# Tuning a nanobody against a DUF892 family protein

The target is a DUF892 family protein from an Acholeplasmataceae bacterium.

Target sequence: MRKFTESENIAISGILKIEGLSLAFARVLKPIIDDIDLKKLLETGILEHEGRINALKKIIEDCGKGGVES

Starting nanobody, numbered sequentially along the chain: QVQLVESGGGVVQTGDSLMLSCTVSGHTFSNYILGWFRQTPRKQREFVAAISWNGIQTIYGNSVKGRFTVSRDNAKNMVYLRMNSLKPEDTAVYFCAVIEYDIDGDDVTVKDVYWGQGTQVTVSS

Nothing here has been tested at the bench: the structures and all effects on binding are a model's predictions.

## CDR1 and CDR2 around the target's F25

The first variant makes the substitution I33F in the nanobody's CDR1, where isoleucine nestles against the target's F25, V28 and L29. It is predicted to be severely damaging, and the starting design remains the incumbent, the best design so far. The model finds no convincing way to dock the variant. Phenylalanine is hydrophobic too, but its broad, rigid ring probably needs more room than this site offers.

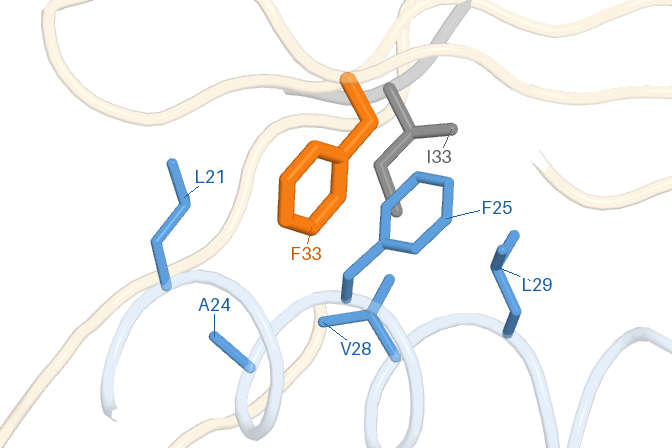
I33F beside target residues L21, A24, F25, V28 and L29, with the old side chain in gray, the new one in orange and the target's residues in blue. Dashes in these pictures mark polar contacts in a single prediction; the description keeps to bonds found in a majority of the models.

I33W changes the same position, together with Q57L in CDR2. The nanobody's Q57 hydrogen-bonds to the target's S22 and lies against S22 and F25. The pair comes out far behind in the prediction, with no reliable binding mode. Tryptophan is larger still than phenylalanine, so crowding at position 33 is a natural suspect, though this variant cannot separate the two substitutions.

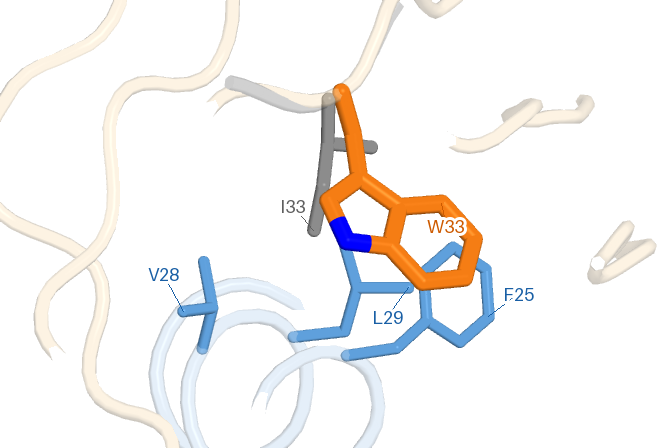
I33W with target residues F25, V28 and L29, the variant overlaid on the earlier design's pose.

Next, Q57L, which replaces that hydrogen-bonding glutamine, is paired with V110I in CDR3, where valine touches the target's V28. This combination is predicted to be advantageous and becomes the incumbent. L57 gives up the hydrogen bond but stays against the target's S22 and F25 and adds L21, while I110 reaches the target's I32 as well as V28. The nanobody's framework residue F47 also gains a backbone hydrogen bond to the target's D34. Wider hydrophobic coverage plausibly outweighs the lost polar contact, although neither substitution can claim the gain alone.

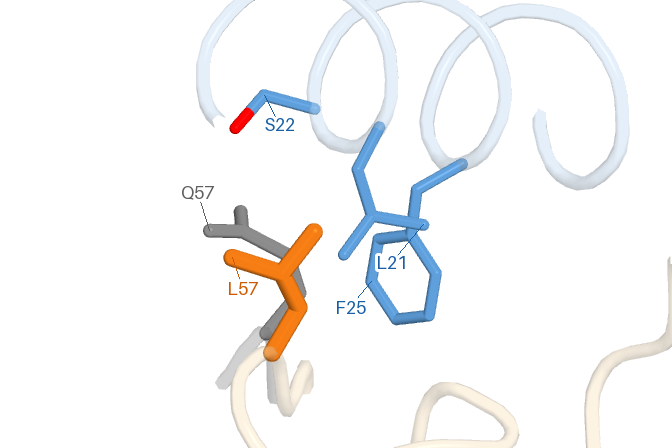
Q57L among target residues L21, S22 and F25.

## The edges and center of the hydrophobic face

With L57 and I110 carried forward, a variant combines N54S and Y101K. The nanobody's N54 only grazes the target's L21, whereas Y101, in CDR3, rests on the target's A24 and V28. The prediction puts this variant far behind the incumbent and yields no trustworthy complex. Trading an aromatic ring for a flexible, charged chain on a nonpolar surface seems the likelier problem, but N54S may contribute.

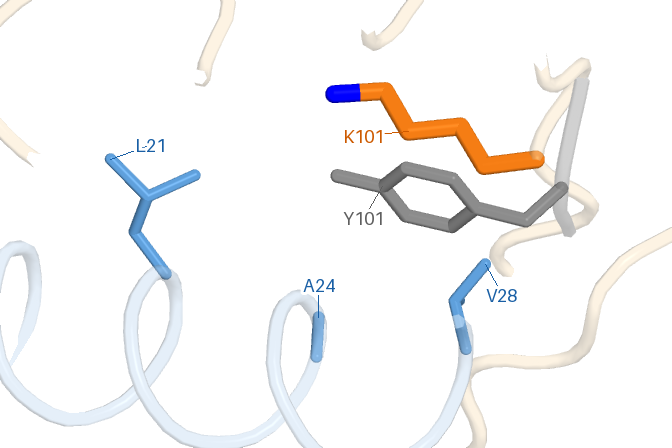
Y101K near target residues L21, A24 and V28, superimposed on the earlier design's pose.

I33V trims the side chain that meets the target's F25, V28 and L29, and K111I replaces a CDR3 lysine with no lasting target contact. Together they are predicted to be tolerated, about level with the incumbent, and neither is kept. V33 holds F25 and L29 but loses V28, and I111 makes no lasting contact either. Elsewhere, the nanobody's A50 now touches the target's F25, and its D106 forms a salt bridge with the target's K57. These small gains may offset the loss, and position 33 seems to accept shrinking more readily than growth.

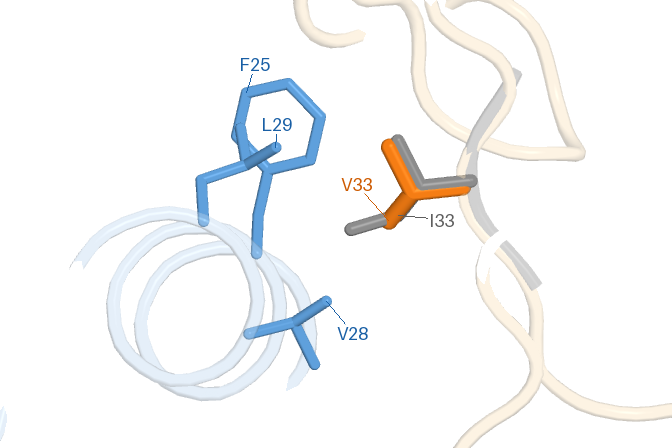
I33V alongside target residues F25, V28 and L29.

V113Y enlarges a CDR3 residue that just brushes the target's I32. It comes out behind in the prediction, even though the tyrosine makes fuller contact with I32. The contacts do not explain the setback, a reminder that touching more of the target does not guarantee a better design.

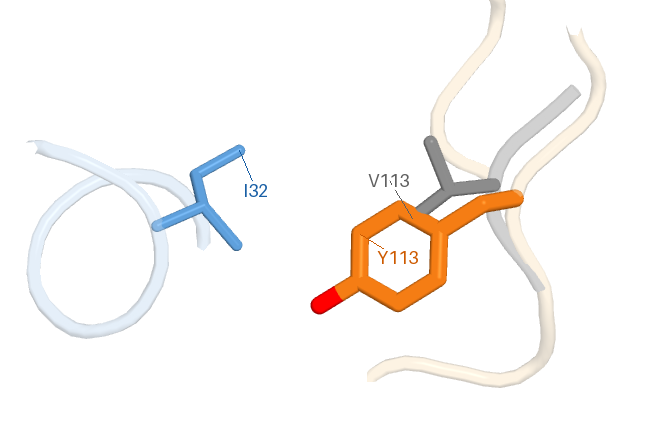
V113Y next to the target's I32.

## CDR2 position 59 and the target's leucines

The nanobody's I59 sits against the target's F25, L38 and L42. Changing it alone, with I59T, is predicted to be highly damaging, and the model cannot place the nanobody with any certainty. Threonine keeps the branched shape, but it is shorter and brings a hydroxyl into a hydrophobic cluster. Burying that group without a hydrogen-bond partner would be costly.

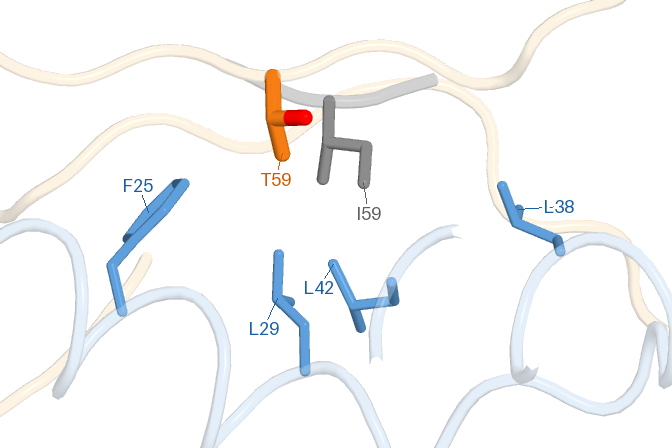
I59T with target residues F25, L29, L38 and L42.

I59V takes a single carbon off the same isoleucine between the target's F25, L38 and L42. This variant falls behind the incumbent in the prediction, though by less than I59T. Valine keeps F25 and L38 but no longer reaches L42, and a salt bridge between the nanobody's D106 and the target's K57 does not make up the difference. Valine and threonine are similar in size, so the two results suggest that length matters here and that polarity carries an extra penalty.

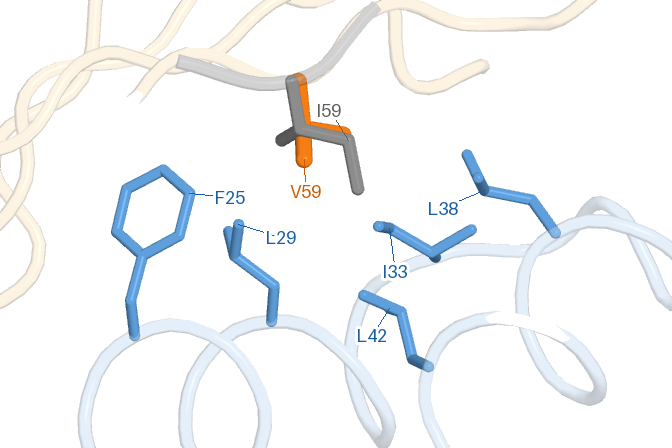
I59V amid target residues F25, L29, I33, L38 and L42.

## CDR2 and CDR3 along the target's helix

L57P alters the leucine covering the target's L21, S22 and F25, while V108I lengthens a CDR3 valine that meets the target's A24 and R27. The prediction for the pair is strongly damaging. P57 retains only F25, I108 touches the same residues as the valine did, and the backbone hydrogen bond from the nanobody's F47 to the target's D34 disappears. The lost contacts point toward proline, which is short and constrains the backbone, but V108I is not cleared.

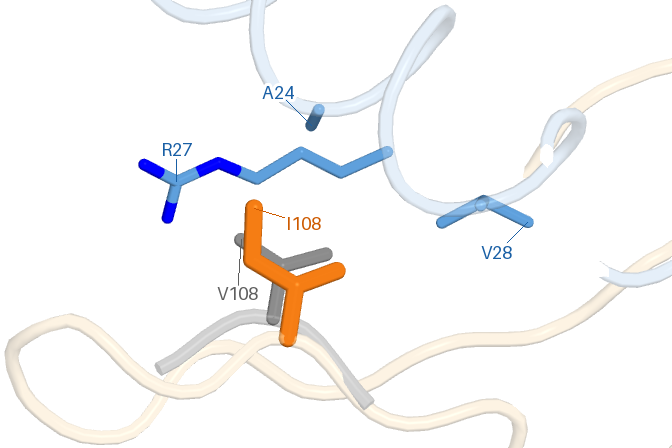
V108I beside target residues A24, R27 and V28.

Another variant combines L57I, again at the contact with the target's L21, S22 and F25, with I110E, where isoleucine spans the target's V28 and I32. It lands far behind in the prediction, without a credible docked structure. A carboxylate is a poor match for valine and isoleucine, since it would have to shed water with no opposite charge to meet. The change of shape at position 57 could also be costly.

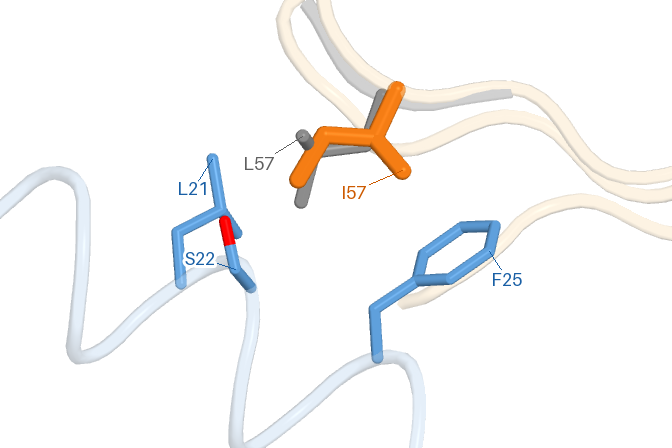
L57I with target residues L21, S22 and F25.

A50V enlarges the CDR2 alanine that touches the target's L29, and V113I extends the valine at the fringe of the target's I32. Severe damage is predicted, and no dependable complex emerges. An alanine already in contact may have no space for extra methyl groups. However, the earlier enlargement at position 113 was also unfavorable, so the blame cannot be assigned.

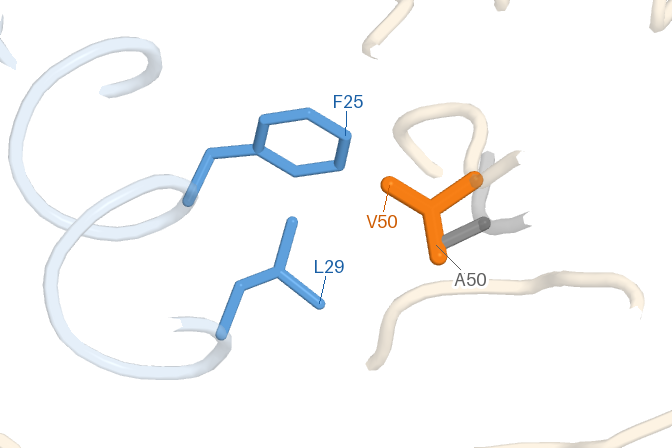
A50V near target residues F25 and L29.

S52G and T58F both fall in CDR2, where S52 lies against the target's F25 and T58 only skims it. This variant comes out behind in the prediction. Glycine leaves little contact with F25, and the new phenylalanine engages it no more than threonine did. The variant seems to surrender a useful small contact, and perhaps some loop rigidity, for a ring that adds little to the interface.

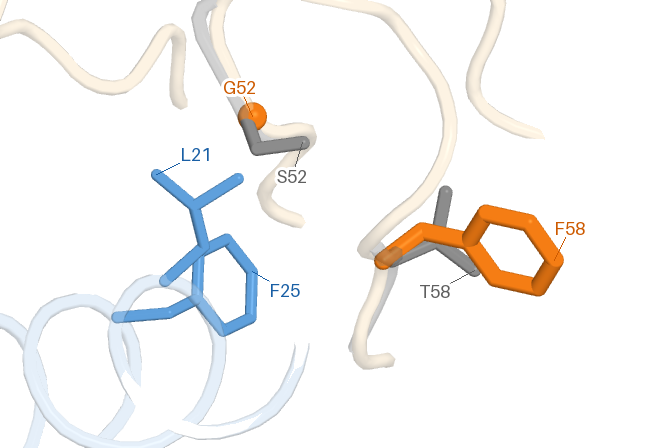
S52G and T58F with target residues L21 and F25.

## Side-chain shape near the target's L21, A24 and V28

I33F returns at the site bounded by the target's F25, V28 and L29, this time with I103L, at a CDR3 residue that lightly touches the target's A24. The pair is predicted to be very damaging, and the docking is again unresolved. I33F did as much by itself in the starting design, so this result fits a size limit at position 33 and says little about I103L.

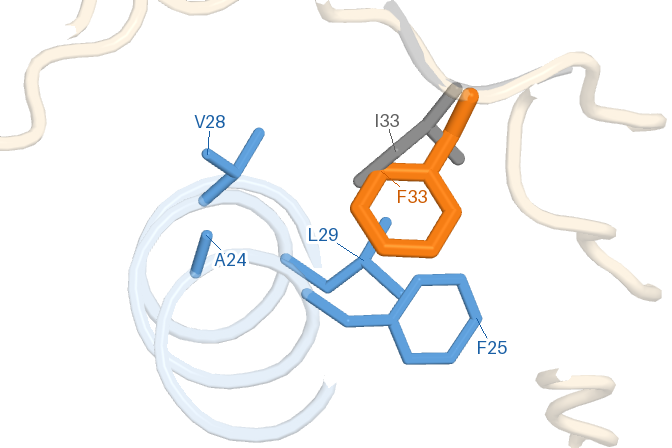
I33F with target residues A24, F25, V28 and L29, the variant placed on the earlier design's pose.

Y101F removes just the hydroxyl from the tyrosine lying on the target's A24 and V28. It comes out far behind in the prediction. The phenylalanine still touches both residues, so the contacts leave the drop unexplained. The hydroxyl might support the CDR3 loop or suit a partly water-exposed position, but both ideas are conjecture.

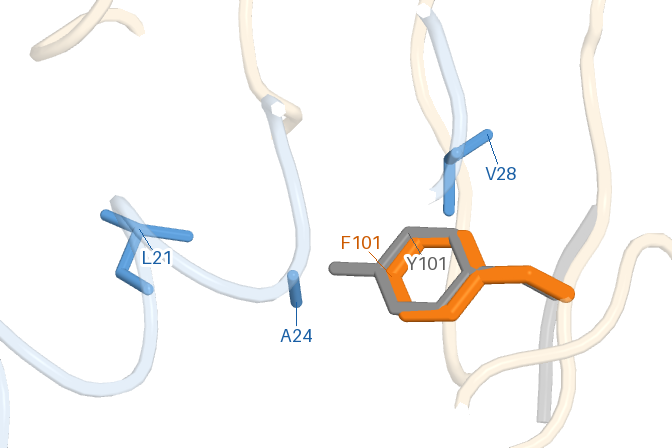
Y101F beside target residues L21, A24 and V28.

N54D puts a charge on the nanobody residue that grazes the target's L21, and L57I rearranges the branching of the leucine against the target's L21, S22 and F25. The model predicts this pairing to be heavily damaging, yet both positions keep the same partners. A carboxylate near L21 could be unwelcome, or isoleucine's branch close to the backbone could fit less well. Both variants containing L57I fare badly, but each carries a second substitution.

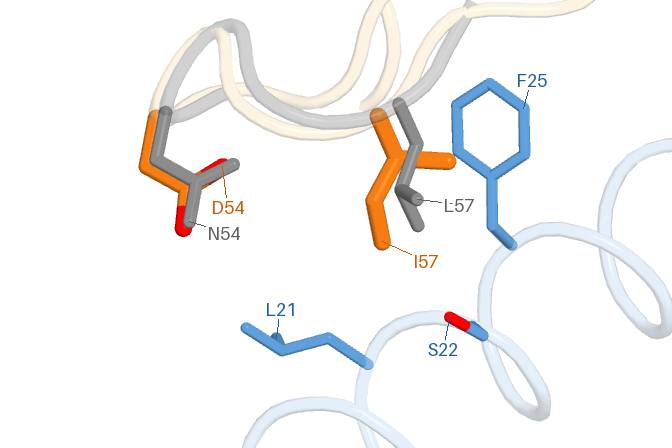
L57I and N54D among target residues L21, S22 and F25.

## CDR3 from position 99 to 106

The nanobody's D106 holds the target's R27 through a backbone hydrogen bond. With the single substitution D106M, the variant comes out ahead in the prediction and takes over as the incumbent. The backbone bond survives, and methionine now reaches the target's L23, E50 and I53. Its long, flexible side chain appears to cover a nonpolar patch that aspartate left unused. Removing a negative charge near the target's E50 may help as well.

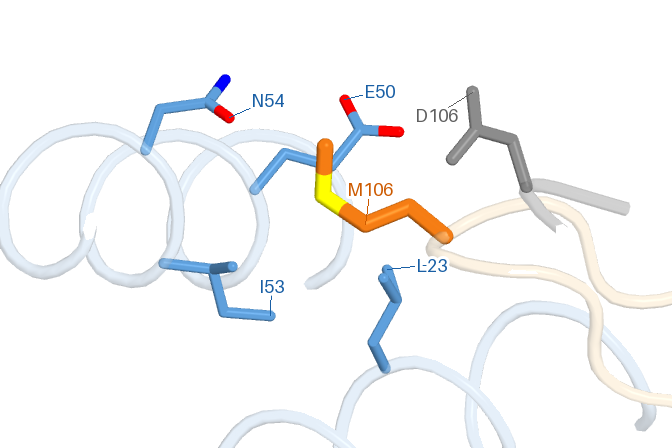
D106M with target residues L23, E50, I53 and N54.

On the incumbent that now includes M106, I33V is combined with I99L. The nanobody's I33 contacts the target's F25, V28 and L29, and I99 contacts V28 and I32. The outcome is predicted to be sharply damaging. V33 again loses V28, while L99 keeps both partners. New contacts from the nanobody's A50 to the target's F25, and from M106 to the target's N54, do not rescue it. Since I33V was tolerated earlier in different company, suspicion falls on leucine's shape at position 99, or on disturbing two neighbors of V28 at once.

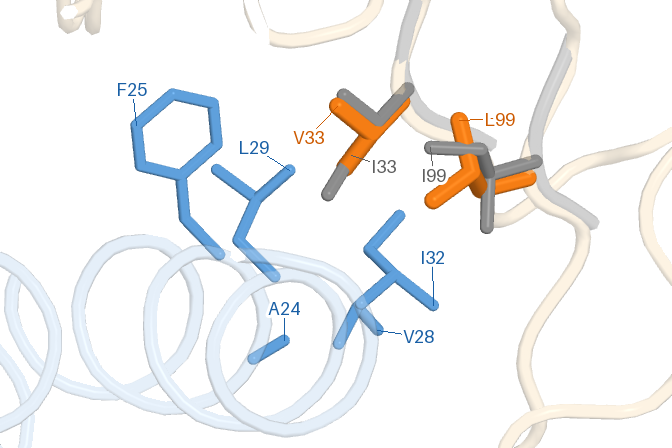
I33V and I99L with target residues A24, F25, V28, L29 and I32.

Y101M exchanges the ring on the target's A24 and V28 for a flexible, nonpolar chain. This puts the variant far behind in the prediction. Methionine touches the same residues, so once more the contacts offer no explanation. Taken with Y101F, the result suggests that neither hydrophobicity nor an aromatic ring is enough to stand in for tyrosine.

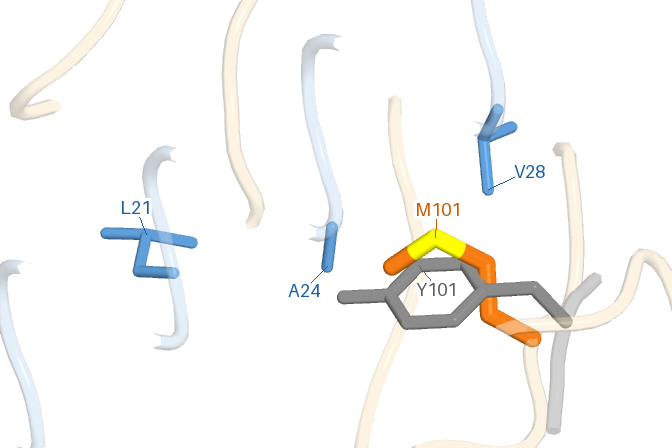
Y101M near target residues L21, A24 and V28.

I59V shortens the residue against the target's F25, L38 and L42, and M106L replaces the methionine that reaches the target's L23, E50 and I53. Together they are predicted to be damaging. V59 loses L42 as before, and L106 loses E50 while keeping L23, I53 and the backbone bond to R27. The nanobody's A50 picks up the target's F25. Reduced reach is a plausible cause, but I59V was already unfavorable alone, so the effect of M106L remains uncertain.

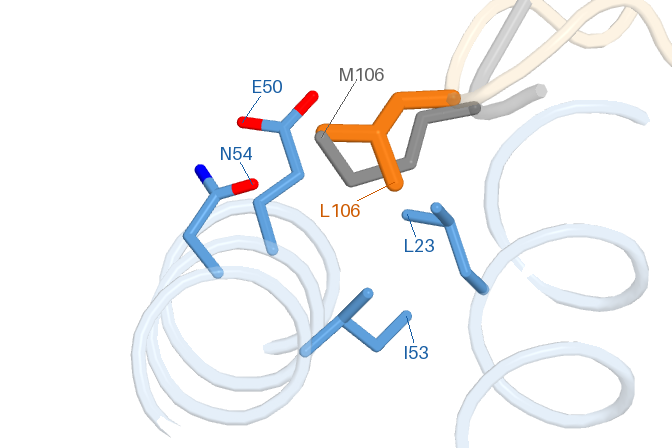
M106L beside target residues L23, E50, I53 and N54.

## The whole interface

The best design overall carries Q57L, V110I and D106M. It comes out far ahead of the starting nanobody in the prediction, although the model is only moderately sure of its interface.

Its sequence: QVQLVESGGGVVQTGDSLMLSCTVSGHTFSNYILGWFRQTPRKQREFVAAISWNGILTIYGNSVKGRFTVSRDNAKNMVYLRMNSLKPEDTAVYFCAVIEYDIDGMDVTIKDVYWGQGTQVTVSS

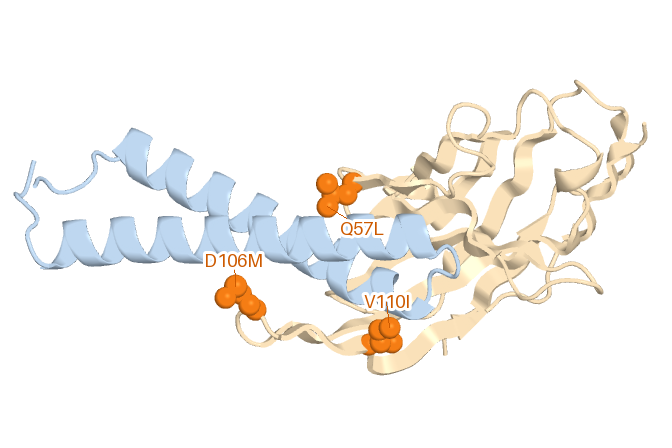
The whole final complex, with the target in pale blue, the nanobody in pale orange and the side chains that differ from the start as orange spheres.

The predictions favor closely fitted, mostly aliphatic side chains on the target's hydrophobic face around F25, V28, L29 and I32. In the nanobody, position 33 does well with a compact, branched residue such as isoleucine, and position 59 with an isoleucine long enough to reach the target's L42. Leucine at 57 and isoleucine at 110, favored as a pair, extend coverage to the target's L21 and I32. At 106, methionine reaches the target's L23, E50 and I53 while preserving the backbone bond to R27.

The nanobody's Y101 is best left as tyrosine. Its A50, S52 and I99 are also worth keeping, though that evidence comes from paired substitutions. Its framework residues F37 and F47, never varied here, complete the interface against the target's I32, I33, D34 and L38.

The predictions argue against aromatic bulk at nanobody positions 33 and 113, and against a shorter or polar residue at 59. Less directly, they discourage proline at 57 and charges at 54, 101 or 110. Even conservative substitutions call for care, since a variant can keep all its contact partners on this target and still be predicted to bind much less well.